# Nanobody mutations against a Shewanella DUF2057 protein

The surface covered by the nanobody comprised a methionine-rich helix, the short tail following it, and neighbouring strands and a loop of the target, a DUF2057 domain-containing protein from Shewanella. All structures and binding outcomes here came from computational prediction, not measurement.

Target sequence: MKTFIKSFVITAGLLLSSLASAATINLPEQLGLQAVNGERDITKPLMLPKGDHLLELRFAEMYASNADDSGQWLRSGPLYLPLSVGDEQLLTLTLPKLYSYDEARRFLKAPKATLSRDGKSDGQVILLDHAAMMAKMAAAH

Starting nanobody (VHH): QLQLVESGGGLVQAGGSMRLSCAASRNIVTYVMGWHRQAPGKQRELVAKILDGNTLYADSVKGRFTISRDNTKNTVYLQMNSLKVEDTAVYYCAAGRFTGDLNYWGQGTQVTVSS

Computed backbone of the complex, before any changes:
């Protein structure tokens, strides 16, 4: 009578479930998030998985030029940001200091932001308006 | 590398409709996507482009063709309505990044419009 005894070693395997790697995206208060990858139903805080994304943003800020002015909103149309998320945990977008309505209007003609990844600057990124998006599409041959 | 595969071509009667699909092997959200066509003996011509929600059409197809995309499926569509015999061609899906030209092309799908 042959008895097979197989010792089952129950290994309590630590499943290092790679929780879906996602980065938190911090935007400056002047940039309102309107859509991500064409989807307008956005859950906050904004967390994006590794990969390529397209953010639709709008600039809005209140400016008062002097004591005689009641102030004025400056609002942009849609601004588009192609954004690559790598292994970082935090991306932060920052704008330059804009102290006046006219300074902000000039900025909005070719808006650029500073992108940092985990607190380290990754240079500047261009915020594309509709005209810039159309120009890039038209130029693709 | 980005791979593009067209489908949905075939034979259709003039005045009919057809929808072409282009499946991409990866996320296309930051790509310019487009449809081109080549009729026998003719140069390849633009039909339509899309970047996000922005579209461009060749004059010959405006009002009859609609380009669209589904980013969750990495797929681009061409809805072709009111088809004419002159629309007979091989239809190619094309893609390019923001910074470059259309560098990725599918193998094409035949569309034949009979009178």
């Amino acid at each position: 009578m042959k008895t097979f005894i197989k010792s089952f070693v129950i290994t309590a395997g630590l499943l290092l479930s790679s929780l879906a790697s996602a980065a938190t995206i911090n935007l400056p208060e002047q940039l309102g998030l309107q859509a991500v990858n064409g989807e307008r139903d956005i859950t906050k805080p904004l967390m994006l998985p590794k990969g390529d994304h397209l953010l639709e943003l709008r600039f809005a800020e209140m400016y008062a030029s002097n004591a005689d002015d009641s102030g004025q909103w400056l609002r942009s149309g849609p601004l588009y940001l192609p954004l690559s998320v790598g292994d970082e945990q935090l991306l932060t977008l920052t704008l330059p200091k804009l102290y006046s309505y006219d300074e902000a209007r000039r900025f909005l003609k070719a808006p650029k932001a500073t992108l940092s990844r985990d607190g380290k600057s990754d240079g500047q990124v261009i915020l594309l308006d509709h005209a810039a998006m159309m120009a890039k599409m038209a130029a693709a041959h | 590398q980005l791979q593009l595969v067209e489908s949905g071509g075939g034979l259709v009667q003039a005045g009919g409709s057809m929808r072409l699909s282009c499946a991409a092997s990866r996320n296309i959200v930051t790509y310019v996507m487009g449809w081109h066509r080549q009729a026998p003996g003719k140069q390849r011509e633009l039909v339509a482009k899309i970047l996000d929600g922005n579209t461009l059409y060749a004059d010959s197809v405006k009002g009859r063709f609609t380009i669209s995309r589904d980013n969750t499926k990495n797929t681009v569509y061409l809805q072709m309505n009111s088809l004419k015999v002159e629309d007979t061609a091989v239809y190619y899906c094309a893609a390019g990044r923001f910074t470059g030209d259309l560098n990725y092309w599918g193998q094409g799908t035949q569309v034949t419009v009979s009178s």

Numbering ran sequentially along each chain, without an antibody scheme. Each mutant was built on and compared with the incumbent, the best design up to that point.

## Lysine 49 to threonine

Changing lysine 49 to threonine lowered predicted affinity. In CDR2, Lys49 had rested against target Met137 and hydrogen-bonded to the backbone of Met137, Ala138 and Ala140. Lysine suits the exposed carbonyls at a helix end, which threonine was probably too short to reach. The mutant could not be placed reliably on the target, and the starting design remained the incumbent.

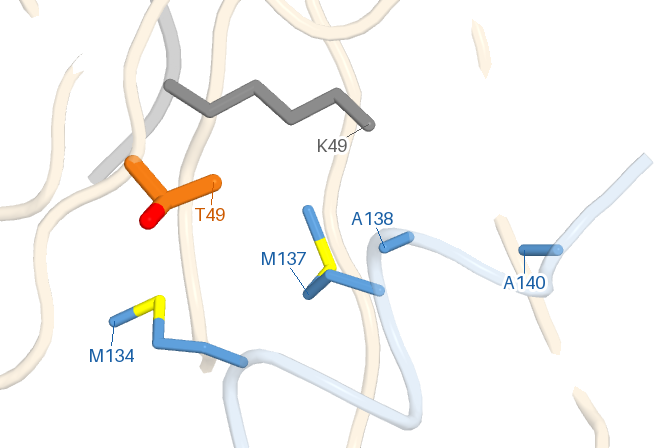
Lysine 49 to threonine, with the old side chain gray, the new one orange, and target Met134, Met137, Ala138 and Ala140 blue. Throughout, dashed lines are the polar contacts of just the one model drawn; some don't hold up in repeat predictions, and the text doesn't count them.

## Leucine 102 to tyrosine

Leucine 102 to tyrosine was predicted to destabilize the complex and was dropped. This CDR3 leucine had lain against target Ala140 and His141, sharing a backbone hydrogen bond with the latter. A larger, stiffer ring may have fitted poorly there, although the mutant's position was too uncertain to tell.

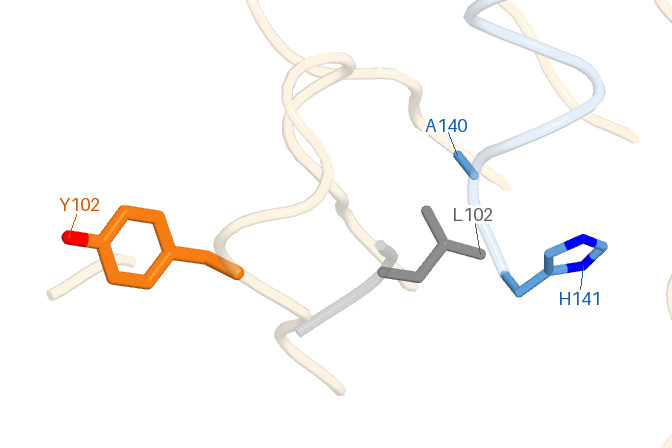
Leucine 102 to tyrosine, overlaid on the earlier pose beside target Ala140 and His141.

## Asparagine 27 to lysine

With asparagine 27 to lysine in CDR1, the modelled interaction got weaker, so the incumbent stayed. Asn27 had only grazed target Asp52. Lysine might have been expected to pair with that acid, but no dependable binding arrangement emerged, and the contacts did not explain the loss.

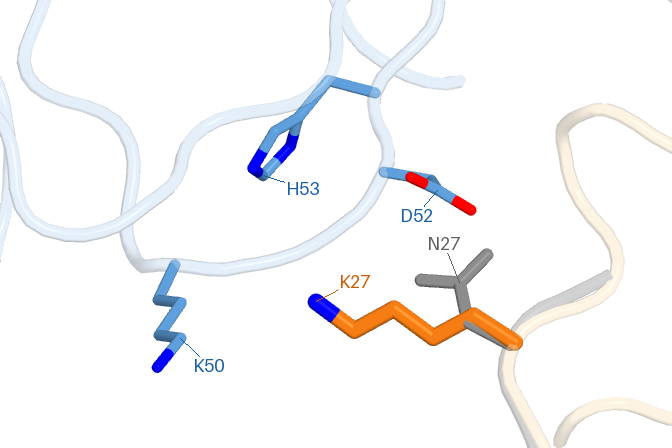
Asparagine 27 to lysine, overlaid on the earlier pose near target Lys50, Asp52 and His53.

## Glycine 100 to phenylalanine

Glycine 100 to phenylalanine was predicted to be harmful and was not kept. Gly100 of CDR3 had made marginal contact with target Ala140, and the mutant's placement was unresolved. The ring may have crowded the target's tail, or the loop may have needed glycine's flexibility.

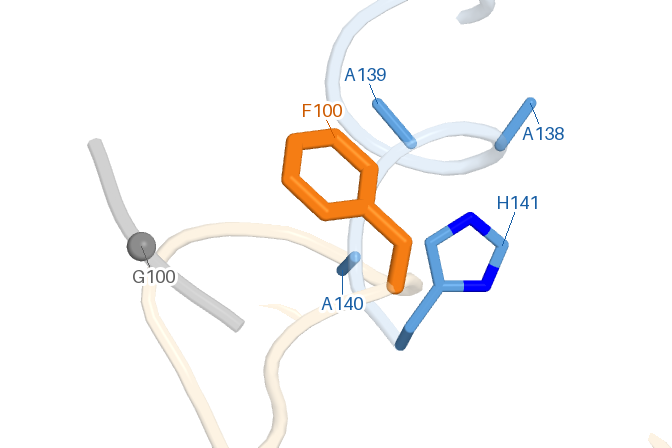
Glycine 100 to phenylalanine, superimposed on the earlier pose with target Ala138 through His141.

## Aspartate 52 to glutamate and asparagine 54 to aspartate

Predicted affinity decreased when aspartate 52 to glutamate was combined with asparagine 54 to aspartate. In CDR2, binder Asp52 had touched target Leu54 near the like-charged Glu56, while binder Asn54 had hydrogen-bonded to target His130 and contacted Met134. Extra negative charge may have increased repulsion, but the mutant's contacts were uncertain and neither mutation was tested alone. Both were discarded.

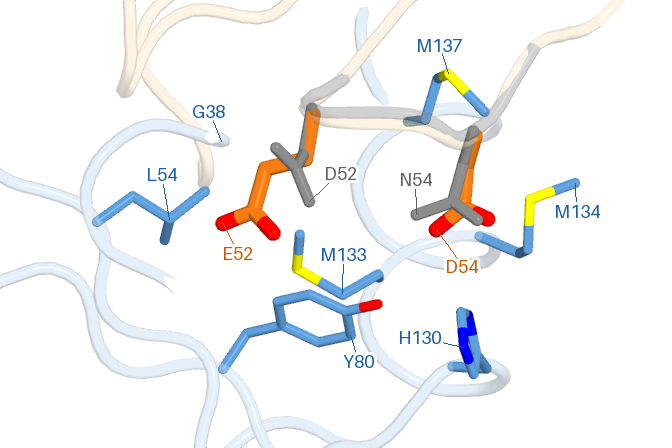
Aspartate 52 to glutamate and asparagine 54 to aspartate, overlaid on the earlier pose near target Leu54, His130 and Met134.

## Threonine 30 to histidine and phenylalanine 98 to methionine

Pairing threonine 30 to histidine with phenylalanine 98 to methionine weakened the modelled interaction. Thr30 of CDR1 had met target His53 and Pro82, while Phe98 of CDR3 had nestled among target Leu54, Pro82, Leu128, Met133 and Lys136. Removing the ring from that largely hydrophobic patch was a plausible cause, though inseparable from the histidine's effect. The mutant had no convincing fit and was set aside.

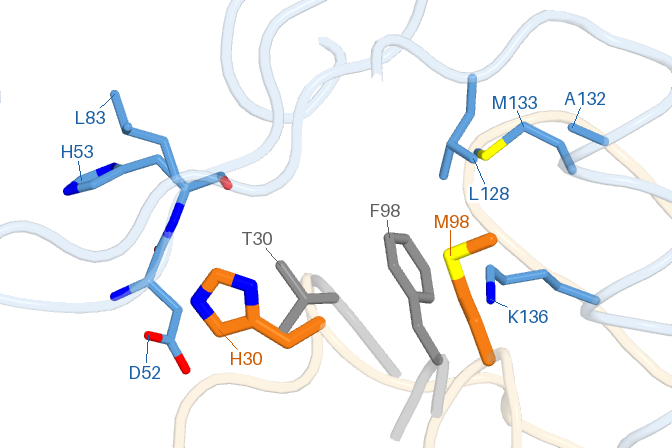
Threonine 30 to histidine and phenylalanine 98 to methionine, overlaid on the earlier pose near target His53, Leu128, Met133 and Lys136.

## Aspartate 101 to glutamate

Aspartate 101 to glutamate gave lower predicted affinity, leaving the incumbent unchanged. Asp101 of CDR3 had leaned on target His141 and hydrogen-bonded to its backbone. Because the charge was preserved, the added length was the likelier problem, though the new contacts could not be established.

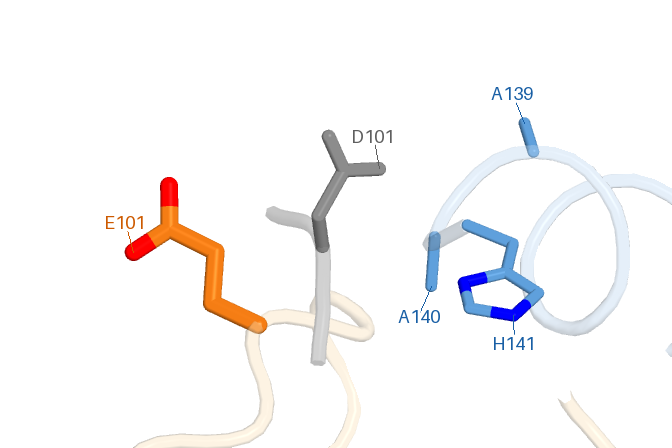
Aspartate 101 to glutamate beside target Ala139, Ala140 and His141.

## Aspartate 101 to histidine

Aspartate 101 to histidine was predicted to destabilize the complex and was also dropped. The contacts with target His141 gave way to an ill-defined arrangement. Together with the glutamate result, this suggested little tolerance for larger side chains here.

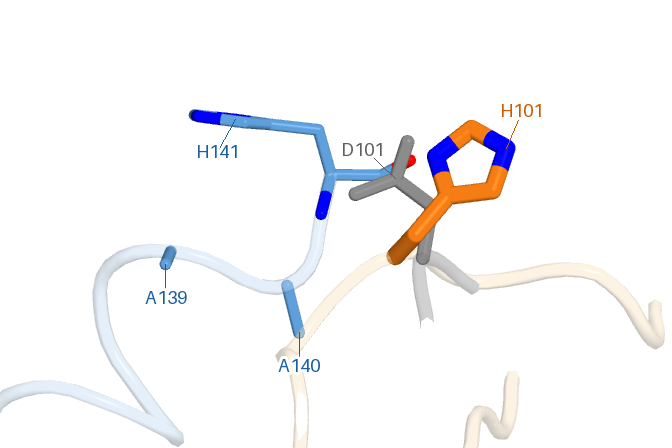
Aspartate 101 to histidine, superimposed on the earlier pose beside target Ala139, Ala140 and His141.

## Lysine 49 to leucine and leucine 51 to methionine

The combination of lysine 49 to leucine and leucine 51 to methionine was predicted to be harmful. Binder Leu51 had sat against target Met133 and Met137, near the backbone groups held by binder Lys49. A leucine side chain cannot donate lysine's hydrogen bonds, which may explain the loss, although the methionine could have contributed. No trustworthy placement was found, and neither mutation was kept.

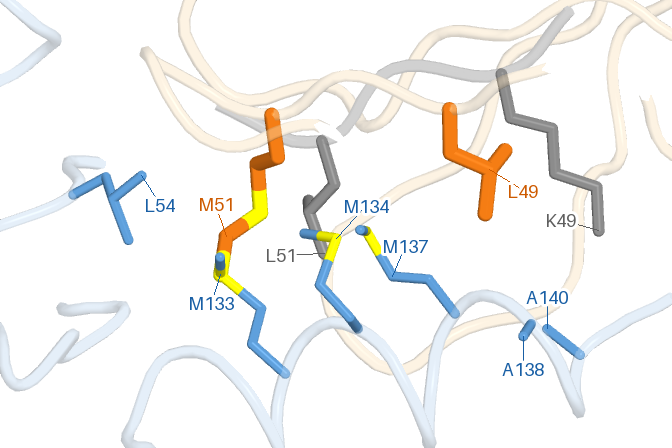
Lysine 49 to leucine and leucine 51 to methionine near target Met133, Met137, Ala138 and Ala140.

## Threonine 30 to asparagine and leucine 56 to isoleucine

Threonine 30 to asparagine together with leucine 56 to isoleucine decreased predicted affinity, and the incumbent stood. Binder Thr30 had contacted target His53 and Pro82, whereas Leu56 of CDR2 had only brushed target Met137. With the mutant's geometry unresolved, the contacts could not show which mutation was responsible.

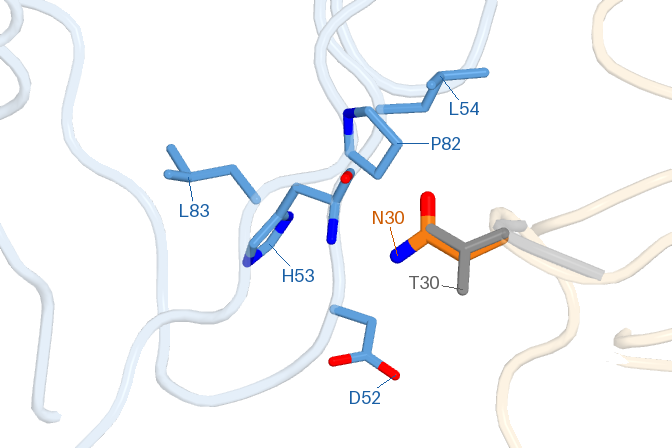
Threonine 30 to asparagine, overlaid on the earlier pose near target His53, Pro82 and Leu83.

## Leucine 51 to tryptophan

Mutating leucine 51 to tryptophan made the modelled interaction weaker. Leucine had fitted against target Met133 and Met137, where the much larger indole probably lacked room. The mutant settled into no clear orientation and was discarded.

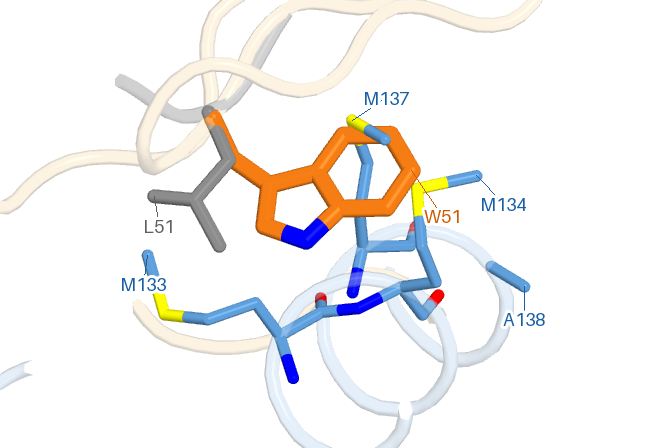
Leucine 51 to tryptophan, superimposed on the earlier pose near target Met133, Met134, Met137 and Ala138.

## Isoleucine 50 to tyrosine and threonine 55 to tryptophan

For isoleucine 50 to tyrosine plus threonine 55 to tryptophan, predicted affinity was lower. Both original CDR2 residues had skimmed target Met137, and Thr55 had also skimmed target Met134. The aromatic rings may have distorted the loop, but there were no reliable new contacts to judge by. The starting design remained the incumbent.

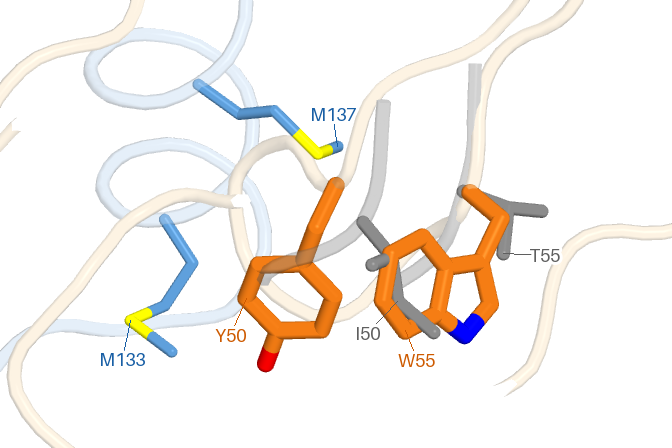
Isoleucine 50 to tyrosine and threonine 55 to tryptophan, overlaid on the earlier pose near target Met133 and Met137.

## Threonine 30 to glutamine

Threonine 30 to glutamine greatly increased predicted affinity, and this mutant became the incumbent. Threonine had simply rested against target His53 and Pro82. Glutamine kept the Pro82 contact, touched target Asp52, and hydrogen-bonded to the backbone of target His53 and Leu83. Binder Val29 also gained contact with target Asp52.

Glutamine's amide can both donate and accept hydrogen bonds, and its length apparently let it bridge two strands. Asparagine and histidine may have lacked the reach or geometry, but each had been tried only alongside another mutation.

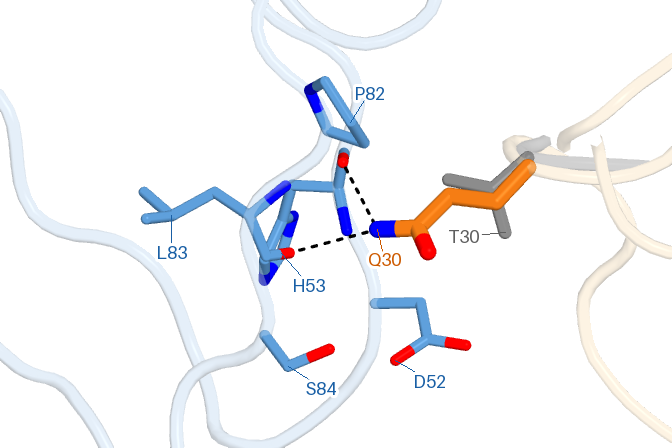
Threonine 30 to glutamine among target Asp52, His53, Pro82, Leu83 and Ser84.

## Asparagine 54 to leucine

Asparagine 54 to leucine was predicted to stabilize the complex and joined Gln30 in the incumbent. In the preceding design, binder Asn54 had touched target Met134 and Met137, without its original hydrogen bond to His130. Leucine lay against target His130, Met133 and Met134. A nonpolar side chain probably suited this greasy helix face better than an amide with no partner on the target.

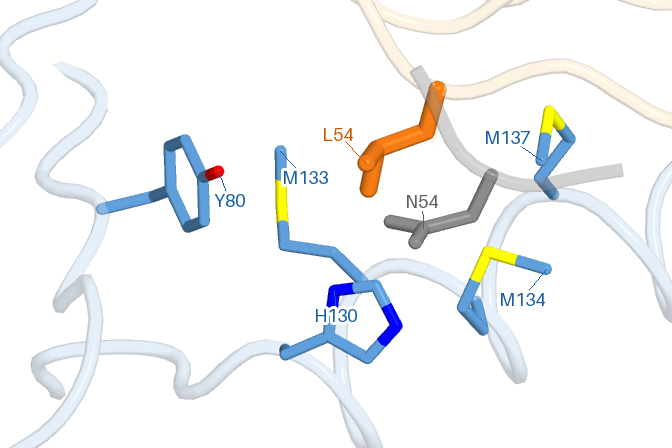
Asparagine 54 to leucine near target Tyr80, His130, Met133, Met134 and Met137.

## Leucine 56 to isoleucine and aspartate 101 to glycine

With leucine 56 to isoleucine and aspartate 101 to glycine, the modelled interaction got stronger, and both were kept. In the incumbent, Leu56 had contacted target Met137 and Ala138; isoleucine met Met134 and Met137. Binder Gly101 gave up aspartate's hold on target His141 and made no consistent contact.

Elsewhere, target His141 gained hydrogen bonds with the binder's Val32 backbone and framework His36, plus contact with binder Ala94. Binder Leu102 lost target Ala140 and His141, and binder Leu54 lost target His130. Glycine may have let the target's tail settle differently, but neither mutation was isolated, and Ile56 had earlier appeared in a pair predicted to be harmful.

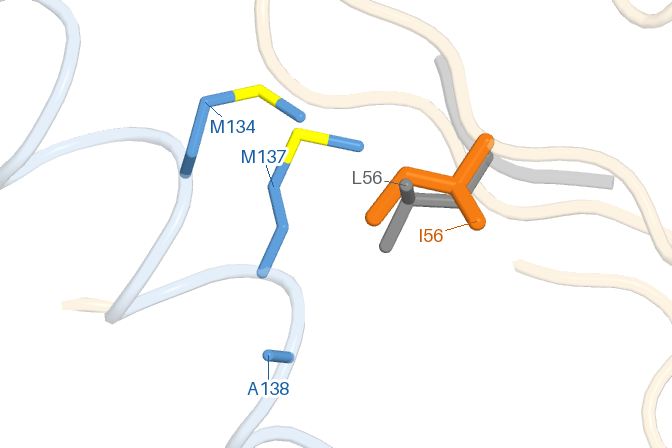
Leucine 56 to isoleucine beside target Met134, Met137 and Ala138.

## The resulting design and the target's preferences

The best design carried Gln30, Leu54, Ile56 and Gly101. Its predicted affinity was far higher than the starting nanobody's, and its interface was modelled with confidence.

Final sequence: QLQLVESGGGLVQAGGSMRLSCAASRNIVQYVMGWHRQAPGKQRELVAKILDGLTIYADSVKGRFTISRDNTKNTVYLQMNSLKVEDTAVYYCAAGRFTGGLNYWGQGTQVTVSS

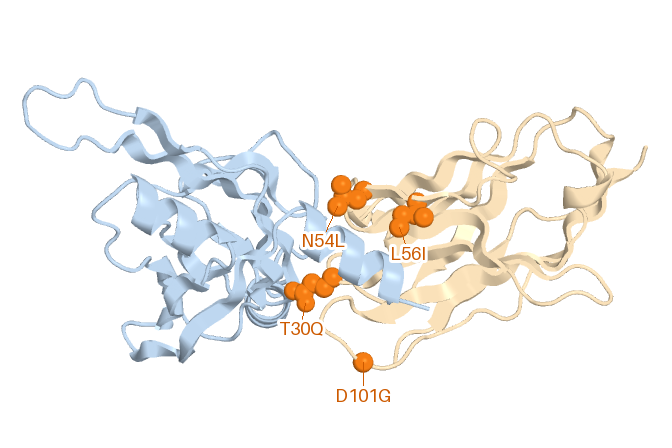
The whole final complex, with the target pale blue, the binder pale orange, and side chains differing from the start as orange spheres.

The predictions favored long polar side chains that reached the target's backbone: glutamine at binder position 30 for the strands, and lysine at 49 for the helix end. Along the target's methionines they favored medium-sized aliphatic residues at binder positions 51, 54 and 56. Binder Phe98 occupied the hydrophobic patch between strands and helix, and binder Arg97, never mutated, formed a salt bridge with target Asp52. Glycine at binder position 101 was favored in combination with Ile56.

Choices to avoid in the binder, as judged on the starting design, included threonine at 49, lysine at 27, larger side chains at 101, and bulky aromatics at 51, 100 or 102. Aromatics at 50 and 55, and Glu52 with Asp54, were disfavored as pairs.